Q: The target is a deoxynucleoside monophosphate kinase from unclassified Caudoviricetes.

Target sequence: MKRLPNIALLARTRAGKDTFFKIAEELGYHVRRVAYGDTMKRMFHNDFPMIPSVPKPIAHYQKYNFMREIDSEVFVRPTIADVLLHKNTLAQYGLNVPAYIFTDVRQLNEHQACEQLGCVFVRIEADESVRAERMREAGEEVNEKILNAPTERAVDVLRADYVITNNGDSKLFEQQVKNLLQKLEVTN

Starting binder: MTEKERKRAEFLREMALFVSVFLRRHYPLDDVDIDVVYLDEETISFSTTKATVIVDSDGNFLKFIKN

This is the structural model for those sequences.
Amino acid sequence: MKRLPNIALLARTRAGKDTFFKIAEELGYHVRRVAYGDTMKRMFHNDFPMIPSVPKPIAHYQKYNFMREIDSEVFVRPTIADVLLHKNTLAQYGLNVPAYIFTDVRQLNEHQACEQLGCVFVRIEADESVRAERMREAGEEVNEKILNAPTERAVDVLRADYVITNNGDSKLFEQQVKNLLQKLEVTN
Amino acid sequence: MTEKERKRAEFLREMALFVSVFLRRHYPLDDVDIDVVYLDEETISFSTTKATVIVDSDGNFLKFIKN
Repeated sequence: MKRLPNIALLARTRAGKDTFFKIAEELGYHVRRVAYGDTMKRMFHNDFPMIPSVPKPIAHYQKYNFMREIDSEVFVRPTIADVLLHKNTLAQYGLNVPAYIFTDVRQLNEHQACEQLGCVFVRIEADESVRAERMREAGEEVNEKILNAPTERAVDVLRADYVITNNGDSKLFEQQVKNLLQKLEVTN
Repeated sequence: MTEKERKRAEFLREMALFVSVFLRRHYPLDDVDIDVVYLDEETISFSTTKATVIVDSDGNFLKFIKN
């Protein structure tokens, strides 16, 4: 069985993080998606069960995120604990452990936690105009403040091991992902 | 109670719940009584003996102070 290392994706919004994960899955690699943002949303709805997840409570999530100012590790700690629990449980039962693919690394402490898990860092680049069109196609309002938010720019300064581009042709992106994943394959 | 007063009361109650959740994660064994004070028209302080959280009138975080 061909295995991947853990992978952490560094990308601005709509650059192709979910598509990267889908391609890895479709190529038959044993992978599991991990997102710090999913931990935040789960914790929010546990704390505020009266607020529905549909429609998406964007304003509430934004306010909940300031908990990082009180405890910078508040979402990192449980995310890593869940990964380690999942890994150790599978290993205890003799089951195959997936490669974990972190899809939303945006901050230095998130990056550092992924380094400690042995992640290979892959940056996905896409031009602002391409990302704006993808937001529009998804029915999202496009504005310059969203595209250039400080959290978007923070990703650019994080160290990457590899860079791939996703500027339009999905077959070219898929081939880049395939070639990269084949390069990263770990032999026993 | 006017509609403006009702909306303000609802805002304060929701923010007190947010602040209580945040502070209980830091101080899980303490009783958390939250003292709510308007510092000015657009700035609200939510305080316990252990900490103060300051927000604007839209509920955006401004400052955290460990007492």

A: Every structure and binding outcome here is a computed prediction rather than a measurement.

Q: What does the binder substitution F18L do to the interaction with the target?

A: It loosens the predicted interaction. F18, on the binder's first helix, nestles among the target's F44, F48, H60, K63 and Y64. The leucine variant has no reliable pose, so the reason is an inference: a smaller, nonaromatic side chain probably fills this ring-rich pocket less well.

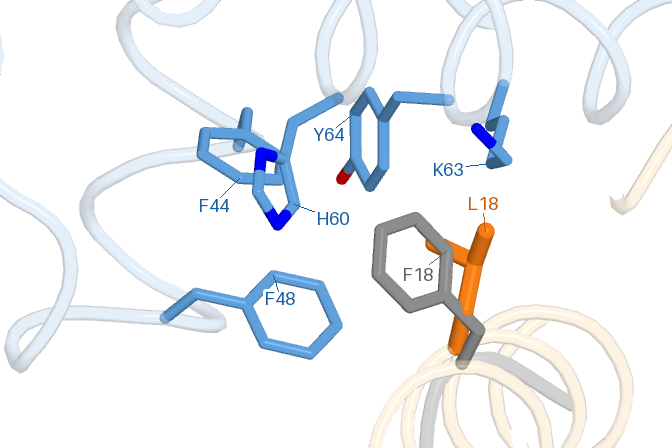
F18L beside target F44, F48, H60, K63 and Y64, with the old side chain gray, the new one orange and target residues blue. Throughout, dashed lines are the polar contacts of just the one model drawn; the text counts only contacts that most of the models share.

Q: Is F61L an upgrade?

A: No, a predicted downgrade. F61, on the binder's fourth strand, lies against target F66 and E69. With leucine the binder's placement is uncertain, perhaps because the ring-to-ring contact is gone.

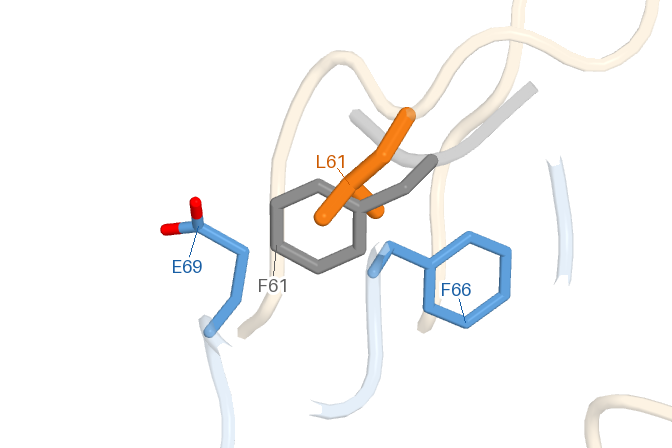
F61L beside target F66 and E69.

Q: F61M: keep or toss, binding-wise?

A: Toss; modelled binding worsens, and no dependable pose emerges. Methionine is hydrophobic and more flexible than leucine, yet neither replaces phenylalanine against target F66 and E69. That suggests the flat ring matters.

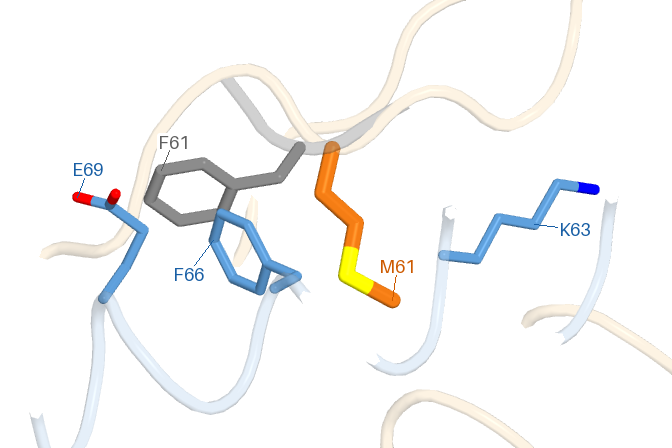
F61M beside target K63, F66 and E69.

Q: After F22L, does the binder bind the target more or less avidly?

A: Apparently neither; predicted binding looks about the same. F22, on the binder's first helix, touches target Y64, F66, M67 and I70. Leucine keeps Y64 and M67, which seems to be enough hydrophobic contact here. With no gain, the starting sequence remains the working design.

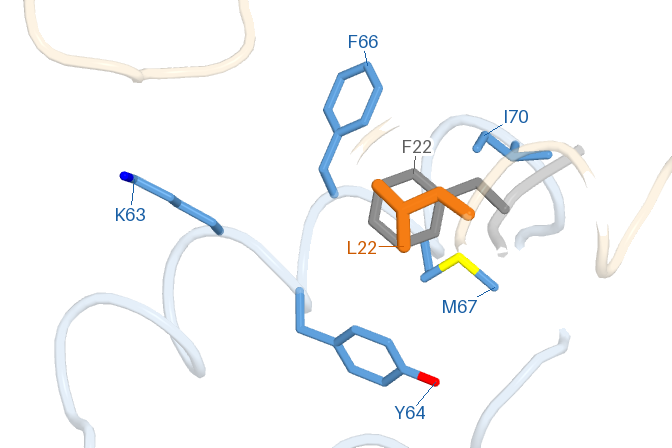
F22L beside target K63, Y64, F66, M67 and I70.

Q: Could L17I/V21A cost the binder some of its grip?

A: Yes, the predicted grip loosens. On the binder's first helix, L17 only grazes target F48, while V21 rests against target D47 and F48. Alanine may leave a gap, and beta-branched isoleucine may suit the helix less well. The new contacts are uncertain, and neither substitution can be blamed alone.

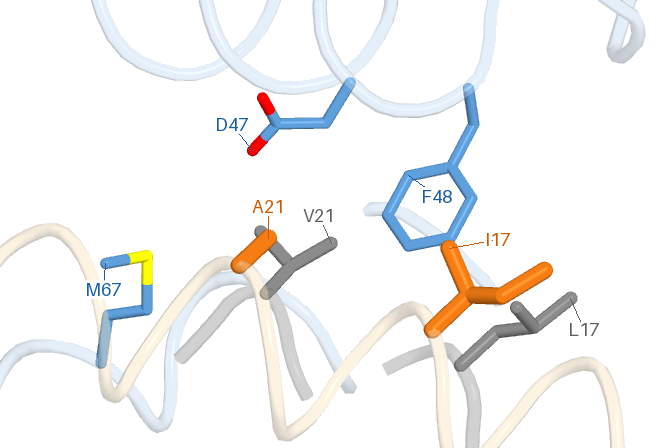
L17I/V21A beside target D47, F48 and M67.

Q: Does the R25S/D58T variant outperform the working design at binding?

A: No, it is predicted to underperform. R25, on the binder's first helix, forms a salt bridge with target D47 and leans on target M67. D58, in a binder loop, just brushes target K63. Serine is short and uncharged, so losing the bridge is a plausible cause, but the pose is unresolved and threonine may contribute.

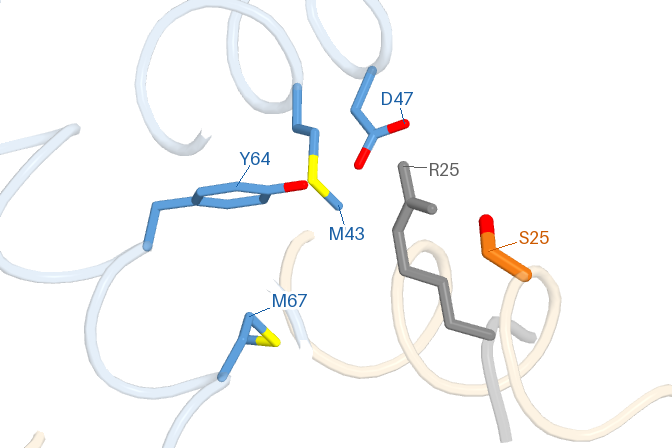
R25S beside target M43, D47, Y64 and M67.

Q: What does R25K/F61M do to the interaction?

A: It loosens the modelled interaction, leaving no trustworthy pose. Lysine keeps the positive charge that pairs with target D47 but lacks arginine's broad hydrogen-bonding end. F61M is already unfavorable alone, so this step says little about lysine.

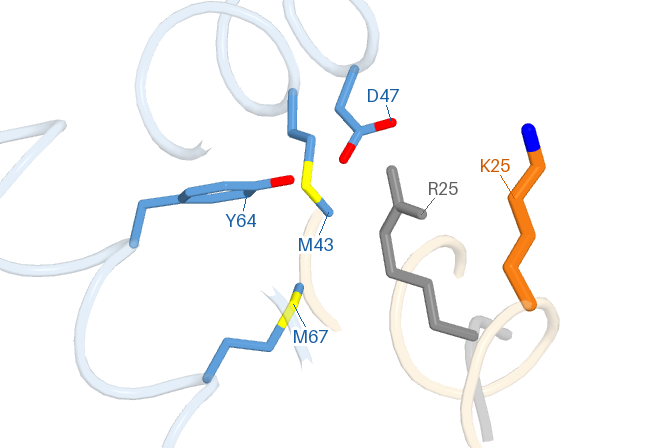
R25K, laid onto the earlier design's pose, beside target M43, D47, Y64 and M67.

Q: Is V53F/F64W an upgrade?

A: Yes, a large predicted upgrade, and it becomes the working design. On the binder's third strand, V53 touches target F66, and phenylalanine reaches target I70 as well. On the fourth strand, binder F64 touches target I70, and tryptophan adds target F66. The larger side chains probably cover this hydrophobic patch more fully, though their shares cannot be separated. The gain comes even as binder R25 loses its salt bridge to target D47 and sits near the similarly charged target R77.

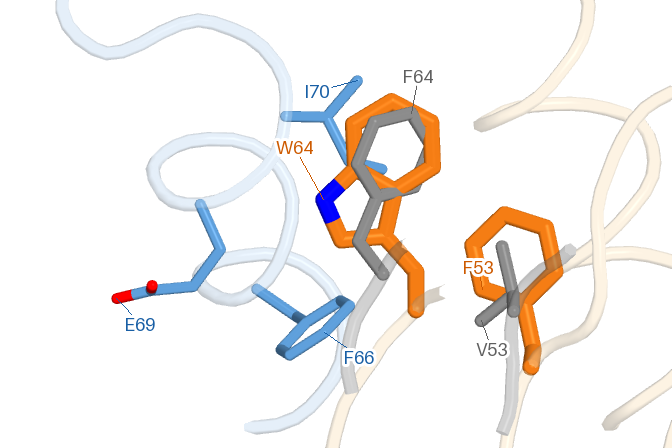
V53F/F64W beside target F66, E69 and I70.

Q: F61Y: keep or toss?

A: Toss; predicted binding worsens sharply. In this working design, binder F61 lies against target K63 and F66. Tyrosine adds only a hydroxyl, which may lack room or a hydrogen-bond partner in this arrangement, but there is no reliable pose to confirm that.

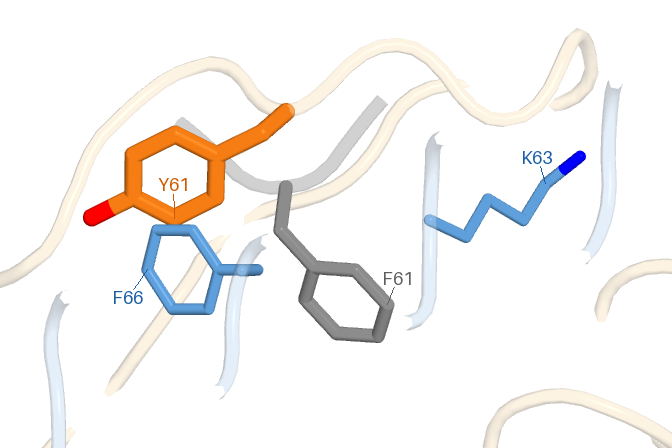
F61Y, laid onto the earlier design's pose, beside target K63 and F66.

Q: After W64P, does the binder bind more or less avidly?

A: Far less avidly, the prediction suggests, and its placement becomes unclear. The substitution removes the broad ring covering target F66 and I70. Proline also lacks a backbone amide hydrogen and may distort the binder's fourth strand.

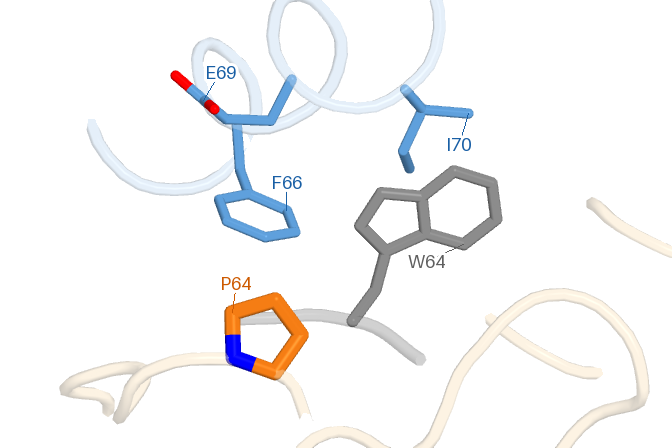
W64P, laid onto the earlier design's pose, beside target F66, E69 and I70.

Q: Could I34S cost the binder some of its grip?

A: No, the computed grip tightens, and I34S joins the working design. Neither residue at this binder loop position makes steady contact with the target, but the pose shifts. Binder F11 and E14 now lean on target K63, and E14 trades its hydrogen bond to target H60 for a salt bridge with that lysine. Binder F22 loses touch with target Y64 and F66. The contacts do not explain how serine causes the shift.

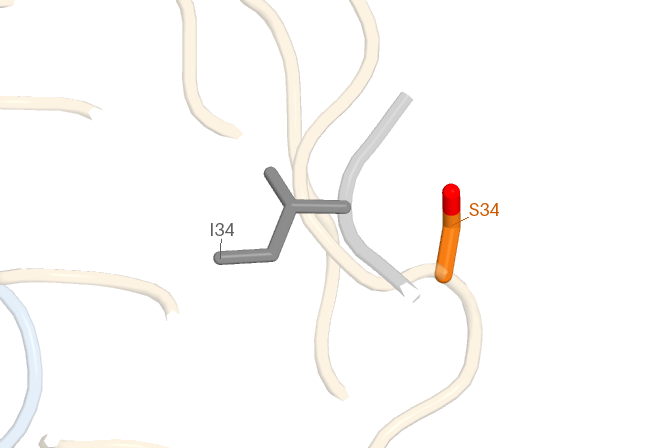
I34S, with the old binder laid onto the new pose and no target residue close enough to draw.

Q: Does the F22P variant outperform the working design?

A: No, it is predicted to underperform badly, with no convincing pose. Binder F22 rests on target M67, I70 and V74 in the working design. Since leucine is tolerated here in the starting design, the likelier problem is proline disrupting the first helix, although lost packing may add to it.

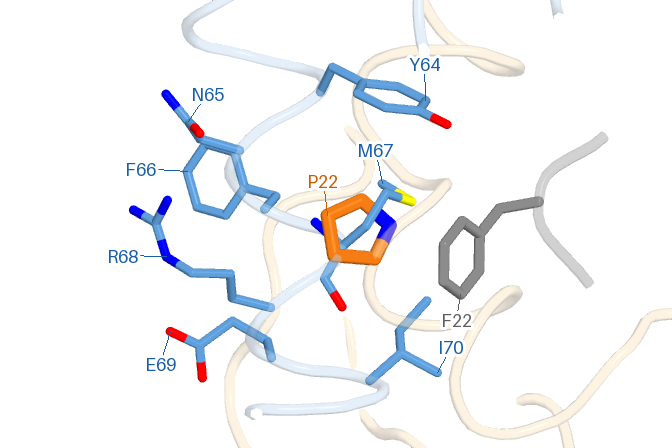
F22P, laid onto the earlier design's pose, beside target residues Y64 through I70.

Q: What does F18Q/V21H do to the interaction?

A: It greatly loosens the predicted interaction. Binder F18 occupies the pocket lined by target F44, F48 and Y64, with binder V21 alongside on target D47 and F48. The new contacts are unknown, but both replacements are more polar and probably costly to bury. This step does not separate their effects.

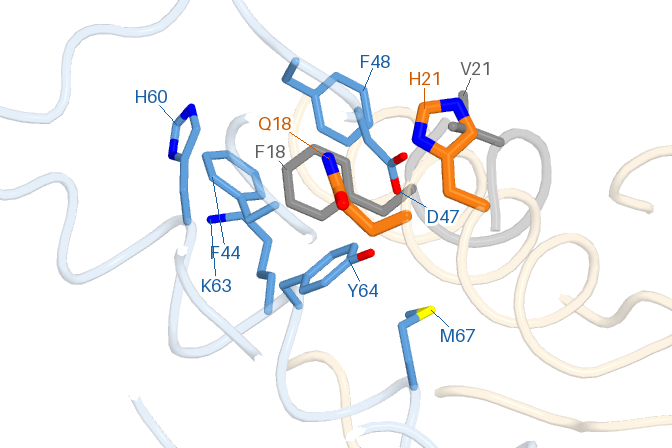
F18Q/V21H, laid onto the earlier design's pose, beside target F44, D47, F48, H60, K63, Y64 and M67.

Q: Is F61Y an upgrade on the current working design?

A: Yes, a predicted upgrade, and it is carried forward. Binder F61 now lies against target F66 and E69; tyrosine keeps both contacts and adds a hydrogen bond to E69. The same substitution fares far worse without I34S, so the shifted pose probably gives the hydroxyl a partner it otherwise lacks.

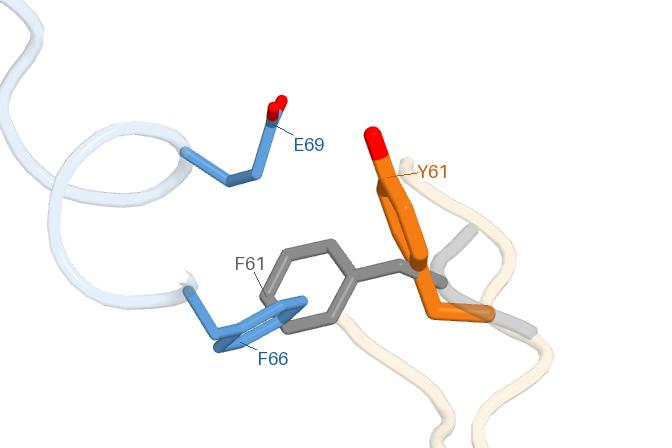
F61Y beside target F66 and E69.

Q: V19W/Y27N: keep or toss?

A: Toss; computed binding worsens greatly. V19, on the binder's first helix, sits against target F66 and M67, while Y27, in a binder loop, meets target I70 and D71. Tryptophan may crowd the former site, and asparagine may leave the latter uncovered. The variant cannot be placed reliably, and either or both could be responsible.

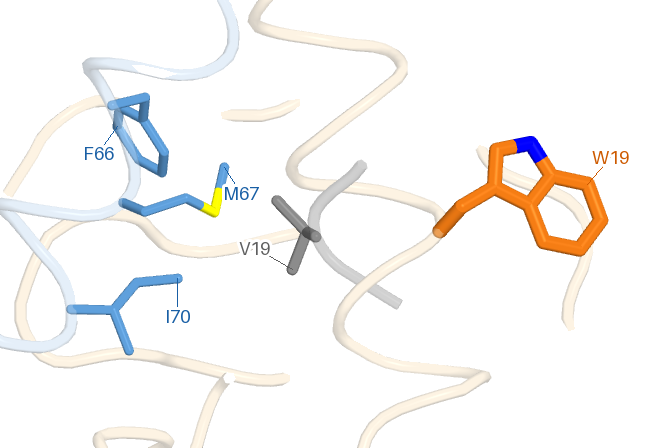
V19W, laid onto the earlier design's pose, beside target F66, M67 and I70.

Q: After V19I/F46W, does the binder bind more or less avidly?

A: Far less avidly, according to the prediction. Binder V19 touches target F66 and M67, and F46, on the binder's second strand, touches target F66 and I70. Both substitutions add bulk around an already covered patch, so crowding is plausible, but the pose is uncertain and neither is tested alone.

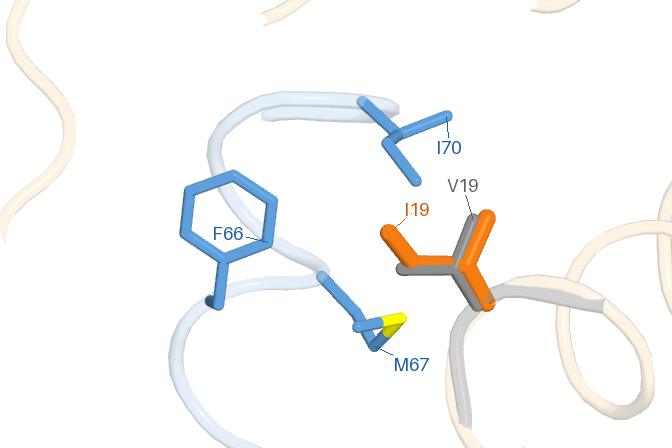
V19I beside target F66, M67 and I70.

Q: Which design comes out best overall?

A: The one carrying I34S/V53F/F61Y/F64W. It is predicted to bind far better than the start, with a confidently modelled interface.

Final binder: MTEKERKRAEFLREMALFVSVFLRRHYPLDDVDSDVVYLDEETISFSTTKATFIVDSDGNYLKWIKN

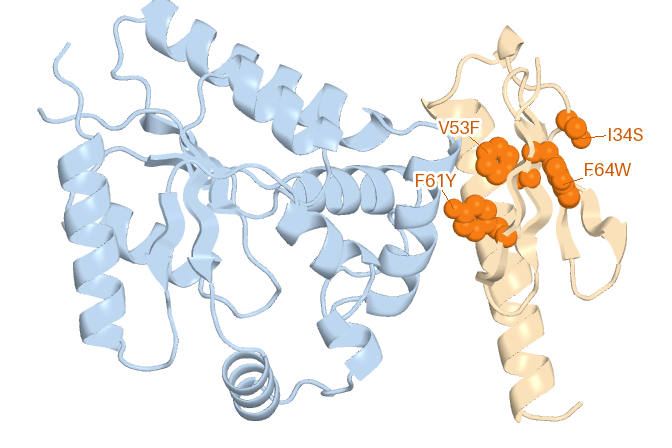
The whole final complex, with the target pale blue, the binder pale orange and the side chains of I34S/V53F/F61Y/F64W as orange spheres.

Q: What does this target want from a binder?

A: The predictions favor a hydrophobic face with well-placed polar partners. On the binder's first helix, that means phenylalanine at 18 in the pocket around target F44, F48 and Y64, valines at 19 and 21, and a hydrophobic side chain at 22. On the strands, aromatic residues at 46, 53 and 61 cover the area around target F66, E69 and I70. Binder W64 arrives with the large gain, although it is not among the final contacts.

Among the polar contacts, binder E14 pairs with target K63, and binder R25 again pairs with target D47 in the final design. Binder H26 hydrogen-bonds to that same aspartate. Target E69 takes a hydrogen bond from binder Y61, a residue favored only once binder S34 is present.

The predictions disfavor leucine at binder position 18, leucine or methionine at 61, and proline at 22 or 64. On the weaker evidence of paired substitutions, they also disfavor polar residues at 18 and 21, shorter side chains at 21, 25 and 27, and extra bulk at 19 and 46.